Designing a minibinder against a Curtobacterium metalloprotease

Our site was marked by a phenylalanine on a glycine-rich loop, with arginines, aspartates and a tyrosine nearby. It belonged to a metalloprotease from an unclassified Curtobacterium, and the sequence used may be just one domain of that protein. Every structure and binding outcome here came from a model, and none was measured.

The target: MQILVRRSGGFAGLTRGWRIDTDADPDGWSDLVDAVPRAARQPQAPVPDDYVWTITVASTTVRVPGRALDGPLAALVERVRTEGEPD

The starting binder, a helical protein of 92 residues: SEAEKARMAAAYPDDLPEMAEAAARLLAEQEGGGGEERLRDRHRRRLRRVVDRLQRAGVSNADIAYRLMRFYYNLRQGADPDELFAELEAPQ

Backbone model:
């Protein structure tokens, strides 16, 4: 399964993305991945002038303002950025 | 606010070349006239040398991103580029 993470908006409109394939360790990702559908059911209000994380797992995409990223979504983003590759 | 800029800068430690490019573009646009691409190239090289010097001096990428963010926003607000470069290059 592929996870895509993108940061957009914010400073100068700079966009950067990361991706990772979880097939090598699906059980190690399951708790983080499960946070994405839960977040999709509780959408965050937009924050003007902040950057936005776009997190896609399978067919589910959530958008989280930078100031609102916490908990398992923050851990997911950090892990994809450190273990994944540029997208 | 400065605290909000610092929080935002923590998301950009891998974007220093792109941040330097954005600042170089803005410098060239404010100078105006012909040769804007040549001016942007010169400013990009200067800003990248500053980033490299700060990295060798042990300044974290997040702190460098914060300095570039301050540089960029203050430049947009009309601050003097010579003063902004002095601030960017300062040891603290």

That phenylalanine was the target's Phe11. In each round, a script made swaps in the best binder so far, the incumbent, and the variant was compared with it. Swaps always came in groups, so any reason given for an outcome is an inference.

Round 1. We began with Ala10→Glu in the binder's first helix, Asp52→Arg in its third and Asp63→Glu in its fourth. None of the old residues had a lasting contact with the target. The combination was predicted to be damaging, and the starting design remained the incumbent. The new residues made no lasting contacts either, so the interface offered no explanation.

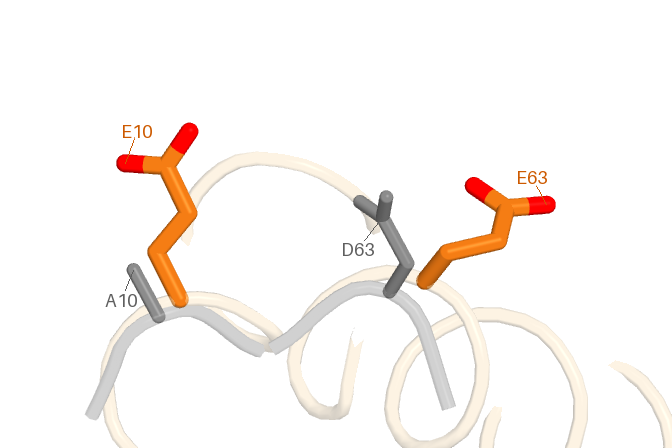
Ala10→Glu and Asp63→Glu, with no target residue near enough to draw; in the close-ups, old side chains are gray, new ones orange and target residues blue. Only one of the repeated predictions is pictured each time, with dashes for its possible hydrogen bonds; the text goes by what most predictions agree on, which may be fewer bonds.

Round 2. Next came Ala11→Val, Tyr12→Ser and Asp14→Leu. Ala11 lay against the target's Tyr51 and made a backbone hydrogen bond to its Arg7. In the following loop, Tyr12 rested on the target's Arg7 and Phe11 and hydrogen-bonded to the Phe11 backbone, while Asp14 had a backbone hydrogen bond to the target's Arg16. These swaps were predicted to be severely damaging, and no reliable binding arrangement emerged. Serine could hardly match tyrosine's surface or reach, and branched valine may have crowded Tyr51.

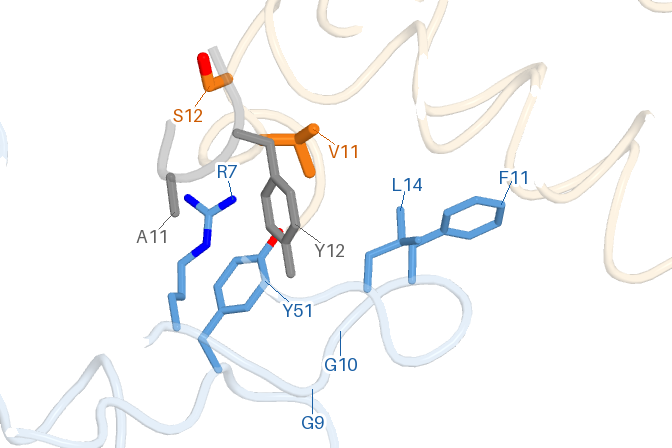
Tyr12→Ser and Ala11→Val, with target residues including Arg7, Phe11 and Tyr51.

Round 3. The swaps were Ala11→Leu, Ala22→Val and Tyr72→Leu. Ala11 sat beside the target's Tyr51. Ala22, in the second helix, grazed the target's Phe11 and Ala12, and Tyr72, in the fourth, pressed against Phe11. The prediction was of heavy damage, with the binder's position left uncertain. Added bulk at position 11 was again a suspect, as was the loss of an aromatic partner for Phe11.

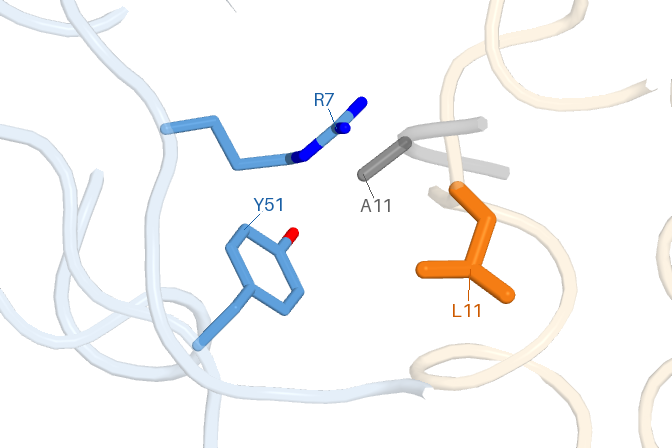
Ala11→Leu, overlaid on the earlier pose, with the target's Arg7 and Tyr51.

Round 4. Here we had Tyr12→Asp, Asp15→Trp and Tyr73→Trp. Both tyrosines touched the target's Phe11, and the loop residue Asp15 formed salt bridges with the target's Arg7 and Arg16. This set was predicted to be very damaging, and the model could not settle on a complex. Tryptophan had no negative charge to offer those arginines, and aspartate was probably a poor neighbor for a nonpolar ring.

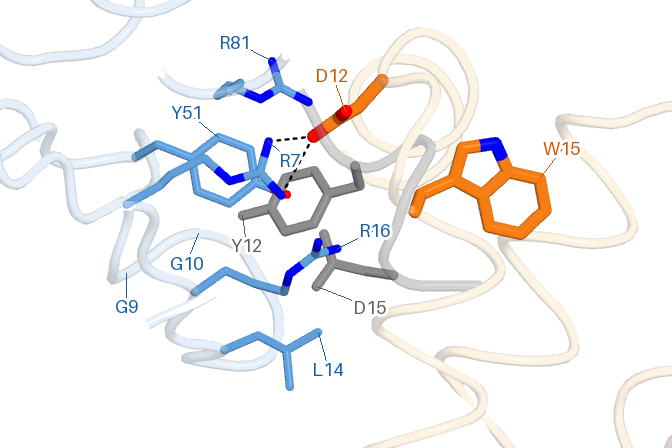
Tyr12→Asp and Asp15→Trp, with target residues including Arg7, Arg16 and Tyr51.

Round 5. Lys5→Leu, Ala10→Arg and Ala11→Gly all fell in the first helix. Of the old residues, only Ala11 consistently touched the target, at Arg7 and Tyr51. The variant was predicted to be advantageous and became the incumbent. Gly11 kept the backbone hydrogen bond, Arg10 brushed the target's Arg81, and Leu5 made no lasting contact. The target's Tyr51 gained a hydrogen bond with the backbone of the binder's Met8 and packing from Tyr12. The binder's Arg7 bonded to the backbone of the target's Gly66 and no longer had a like-charge encounter with its Arg67. Meanwhile the binder's Glu4 lost its salt bridge to Arg67, and Met8 left the target's Gly10. Removing alanine's methyl group may have let the helix settle more snugly, although glycine was never tested alone.

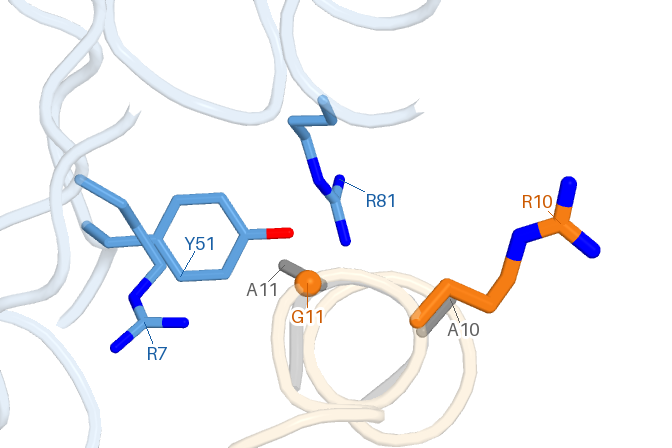
Ala11→Gly and Ala10→Arg, with the target's Arg7, Tyr51 and Arg81.

Round 6. We then tried Met8→Ala, Asp14→Glu and Tyr73→Leu. Met8 and Asp14 made backbone hydrogen bonds to the target's Tyr51 and Arg16 respectively, and Tyr73 leaned on its Phe11. Severe damage was predicted, with no dependable placement of the binder. Backbone bonds can in principle survive a side-chain swap, so altered loop shape or thinner packing around Phe11 seemed likelier causes.

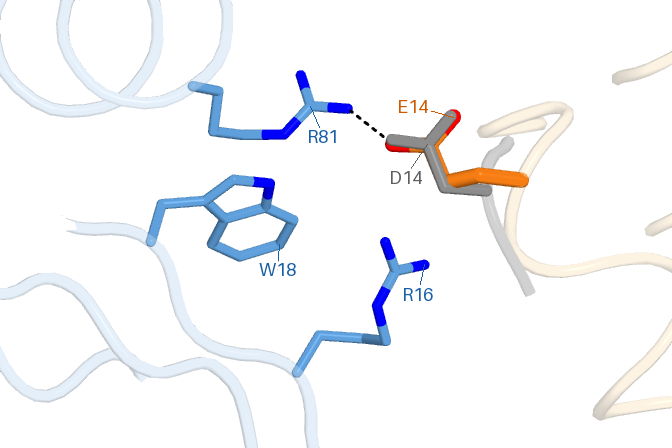
Asp14→Glu, with the target's Arg16, Trp18 and Arg81.

Round 7. This round brought Val50→Ile in the third helix, with Ala62→Val and Arg76→Lys in the fourth. None of these positions was in regular contact with the target. Together they were predicted to be advantageous, giving a new incumbent that also carried the round 5 swaps. The new side chains stayed off the interface, but the binder's Glu4 recovered its salt bridge with the target's Arg67 and no longer lay close to the like-charged Asp50. Slightly larger nonpolar residues may have firmed up the fold, though the contacts did not reveal how the effect arose.

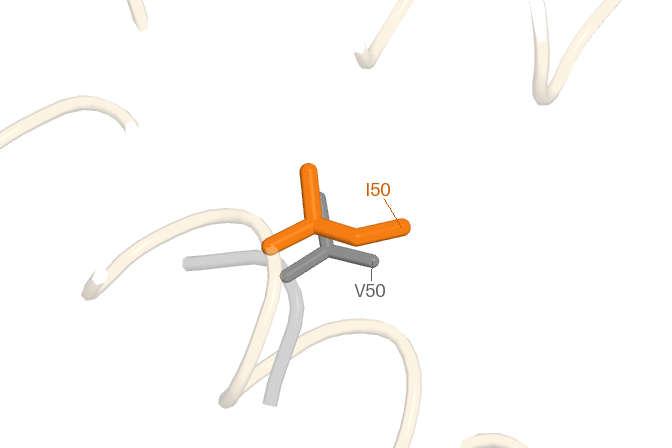
Val50→Ile, with no target residue close enough to be shown.

Round 8. Glu4→Phe came with Tyr12→Leu and Asp15→Thr. Glu4 paired with the target's Arg67, Asp15 paired with its Arg7 and Arg16, and Tyr12 lay among its Arg7, Phe11 and Tyr51. The result was predicted to be highly damaging, and the pose was unresolved. Both acids had gone from an arginine-rich surface, and leucine lacked tyrosine's ring and hydroxyl.

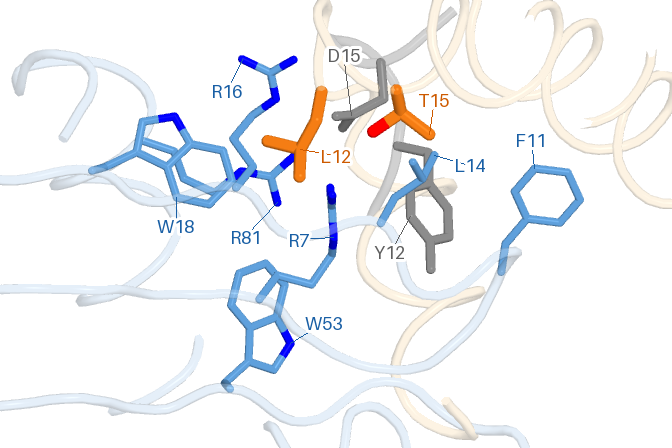
Tyr12→Leu and Asp15→Thr, overlaid on the earlier pose, with target residues including Arg7, Phe11 and Arg16.

Round 9. Glu4→Phe returned, now with Arg10→Met and Tyr72→Glu. On the target, Glu4 bridged to Arg67, Arg10 skimmed Tyr51 and Arg81, and Tyr72 met Phe11. The model predicted great damage and gave no trustworthy complex. Replacing an aromatic neighbor of Phe11 with a charge was probably costly, on top of the lost salt bridge.

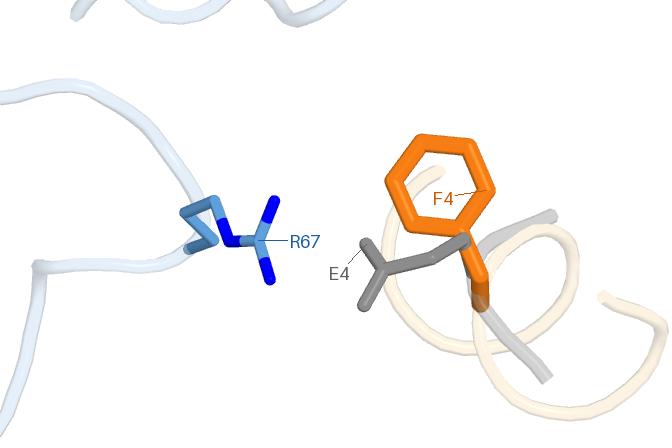
Glu4→Phe, overlaid on the earlier pose, with the target's Arg67.

Round 10. The binder received Glu4→Val, Arg7→Asp and Asp15→Trp. Its Arg7 formed a salt bridge with the target's Asp50, bonded to the Gly66 backbone and lay along Arg67, while Glu4 and Asp15 paired with target arginines. The trio was predicted to be severely damaging, leaving no clear binding mode. It removed complementary charges and would have set an acid opposite Asp50.

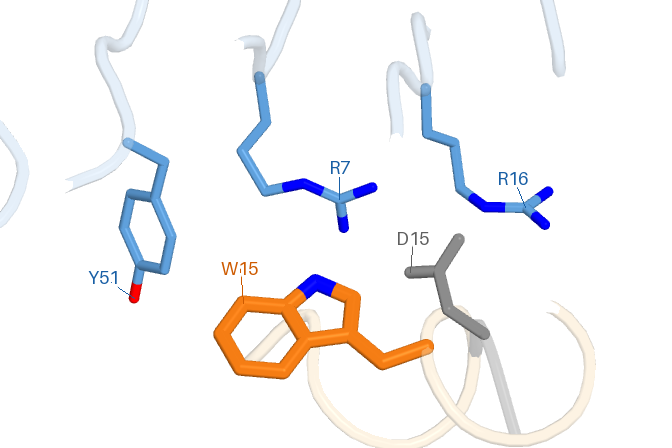
Asp15→Trp, overlaid on the earlier pose, with the target's Arg7, Arg16 and Tyr51.

Round 11. Next were Glu4→Arg, Leu68→Trp and Tyr72→Asn. Glu4 was the partner of the target's Arg67. From the fourth helix, Leu68 just reached the target's Phe11 and Tyr72 rested against it. Major damage was predicted, and the binder could not be placed reliably. The charge reversal may have repelled Arg67, and small, polar asparagine would have covered Phe11 poorly.

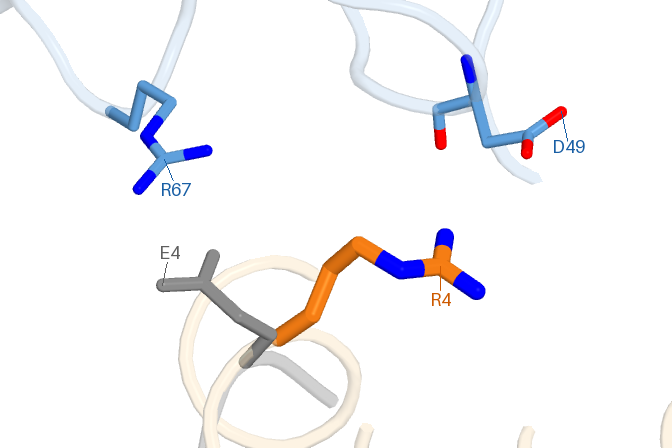
Glu4→Arg, overlaid on the earlier pose, with the target's Asp49 and Arg67.

Round 12. We moved to Arg7→His, Asp14→Asn and Tyr73→Gln. The binder's Arg7 engaged the target's Asp50, Gly66 and Arg67, Asp14 bonded to its Arg16, and Tyr73 touched its Phe11. These swaps were predicted to be very damaging, although a pose survived. His7 offered Asp50 a hydrogen bond in place of the salt bridge, and contacted Tyr51, Gly66 and Arg67. Asn14 kept the backbone bond and met the target's Trp18, but Gln73 lost hold of Phe11. The Glu4 salt bridge and the Met8 hydrogen bond also disappeared. The new contacts apparently could not make up for the lost charge pairing and aromatic packing.

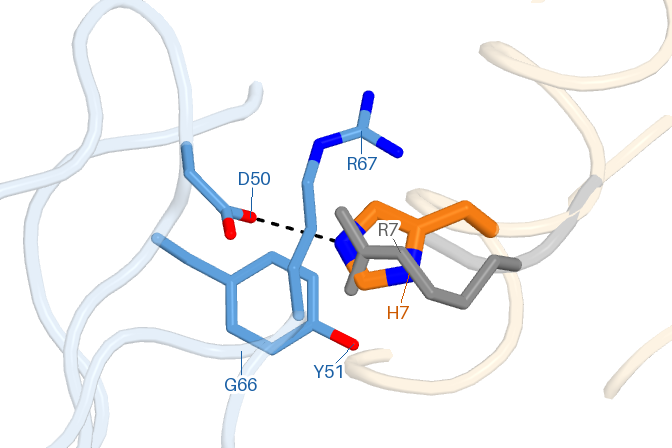
Arg7→His, with the target's Asp50, Tyr51, Gly66 and Arg67.

Round 13. Glu4→Arg and Asp14→Asn were joined by Glu18→Asp. Glu4 paired with the target's Arg67 and Asp14 bonded to its Arg16. Glu18, in the second helix, bridged to that same Arg16 and lay against the target's Leu14. The predicted effect was severely damaging. Asp18 preserved its predecessor's contacts, but Arg4 turned to the target's Asp49 and Asn14 lost the backbone bond. Met8 touched the target's Gly10 and Phe11, while the hydrogen bonds from the binder's Arg7 to Gly66 and from Met8 to Tyr51 vanished. This suggested that the first helix had shifted, perhaps because of the reversed charge.

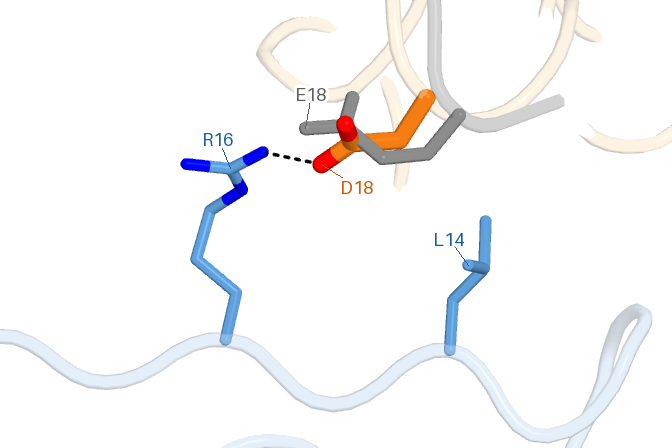
Glu18→Asp, with the target's Leu14 and Arg16.

Round 14. The swaps here were Met8→Ala, Tyr12→Arg and Tyr72→Ala. Met8 packed against and bonded to the target's Tyr51, and both tyrosines contacted its Phe11. Heavy damage was predicted, without a convincing pose. The alanines stripped away nonpolar surface, and Arg12 would have brought positive charge next to the target's Arg7.

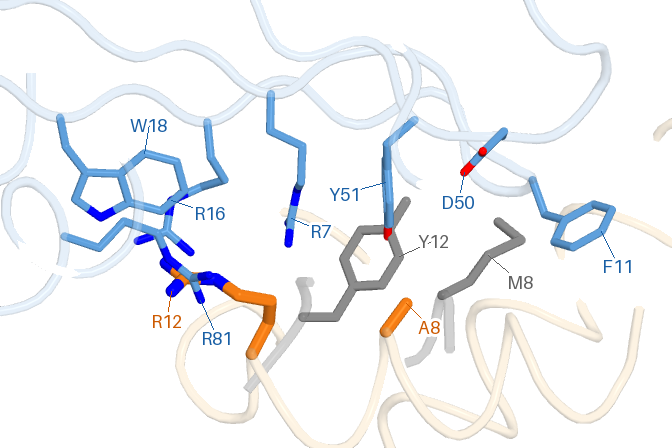
Tyr12→Arg and Met8→Ala, with target residues including Arg7, Phe11 and Tyr51.

Round 15. Met19→Phe in the second helix accompanied Met69→Arg and Tyr72→Trp in the fourth. Each old residue lined the pocket around the target's Phe11. The variant was predicted to be highly damaging, and its docking was uncertain. Bigger rings may have overfilled the pocket, and arginine would have put a charge into it.

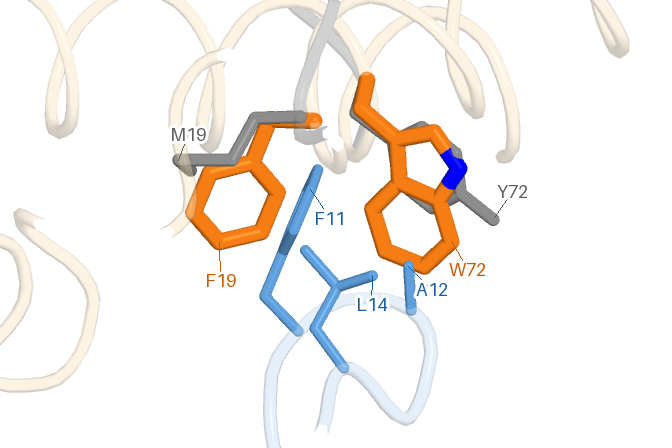
Met19→Phe and Tyr72→Trp, overlaid on the earlier pose, with the target's Phe11, Ala12 and Leu14.

Round 16. This set was Met8→Phe, Gly11→Arg and Tyr73→Phe. Met8 lay on the target's Tyr51, Gly11 made backbone hydrogen bonds to its Arg7 and Tyr51, and Tyr73 touched its Phe11. The swaps were predicted to be severely damaging, and no credible arrangement remained. As with valine and leucine earlier, there was probably too little room at position 11, though the other swaps could have contributed.

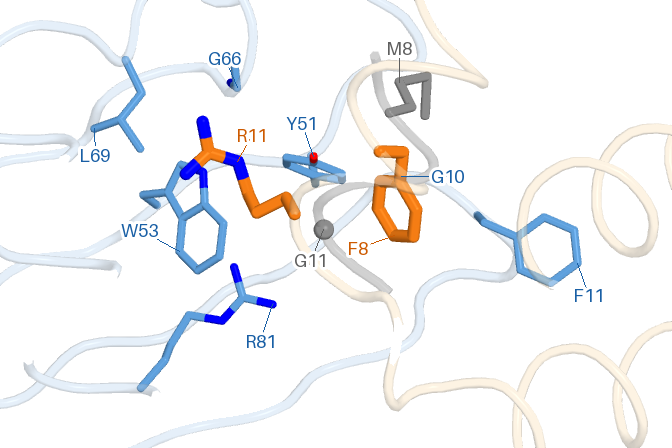
Met8→Phe and Gly11→Arg, overlaid on the earlier pose, with target residues including Gly10, Phe11 and Tyr51.

The best design overall was the incumbent from round 7, carrying Lys5→Leu, Ala10→Arg, Ala11→Gly, Val50→Ile, Ala62→Val and Arg76→Lys. It was predicted to be far better than the start, and its interface was modelled with confidence.

The final binder: SEAELARMARGYPDDLPEMAEAAARLLAEQEGGGGEERLRDRHRRRLRRIVDRLQRAGVSNVDIAYRLMRFYYNLKQGADPDELFAELEAPQ

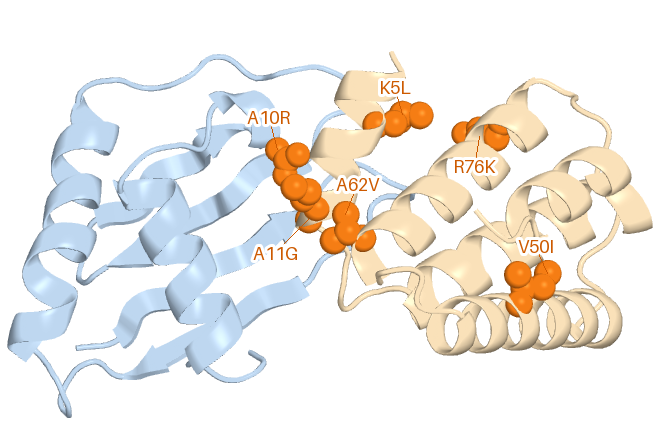
The final complex, with the target pale blue, the binder pale orange and the side chains that differ from the start as orange spheres.

So what did this target want? The predictions favored a close-fitting nonpolar pocket for its Phe11, built from the binder's Tyr12, Met19, Met69, Tyr72 and Tyr73. Around that pocket they favored matched charges: the binder's Asp15 facing the target's Arg7 and Arg16, Glu18 facing Arg16, Glu4 facing Arg67, and the binder's Arg7 facing Asp50. They also favored a close backbone approach, with the binder's Met8 and a tiny Gly11 beside the target's Tyr51, and Asp14 beside its Arg16.

With the caution that no swap was tested alone, the predictions argued against bulk at binder position 11, against neutralizing or reversing the paired charges, and against shrinking, enlarging or adding charge to the lining of the Phe11 pocket.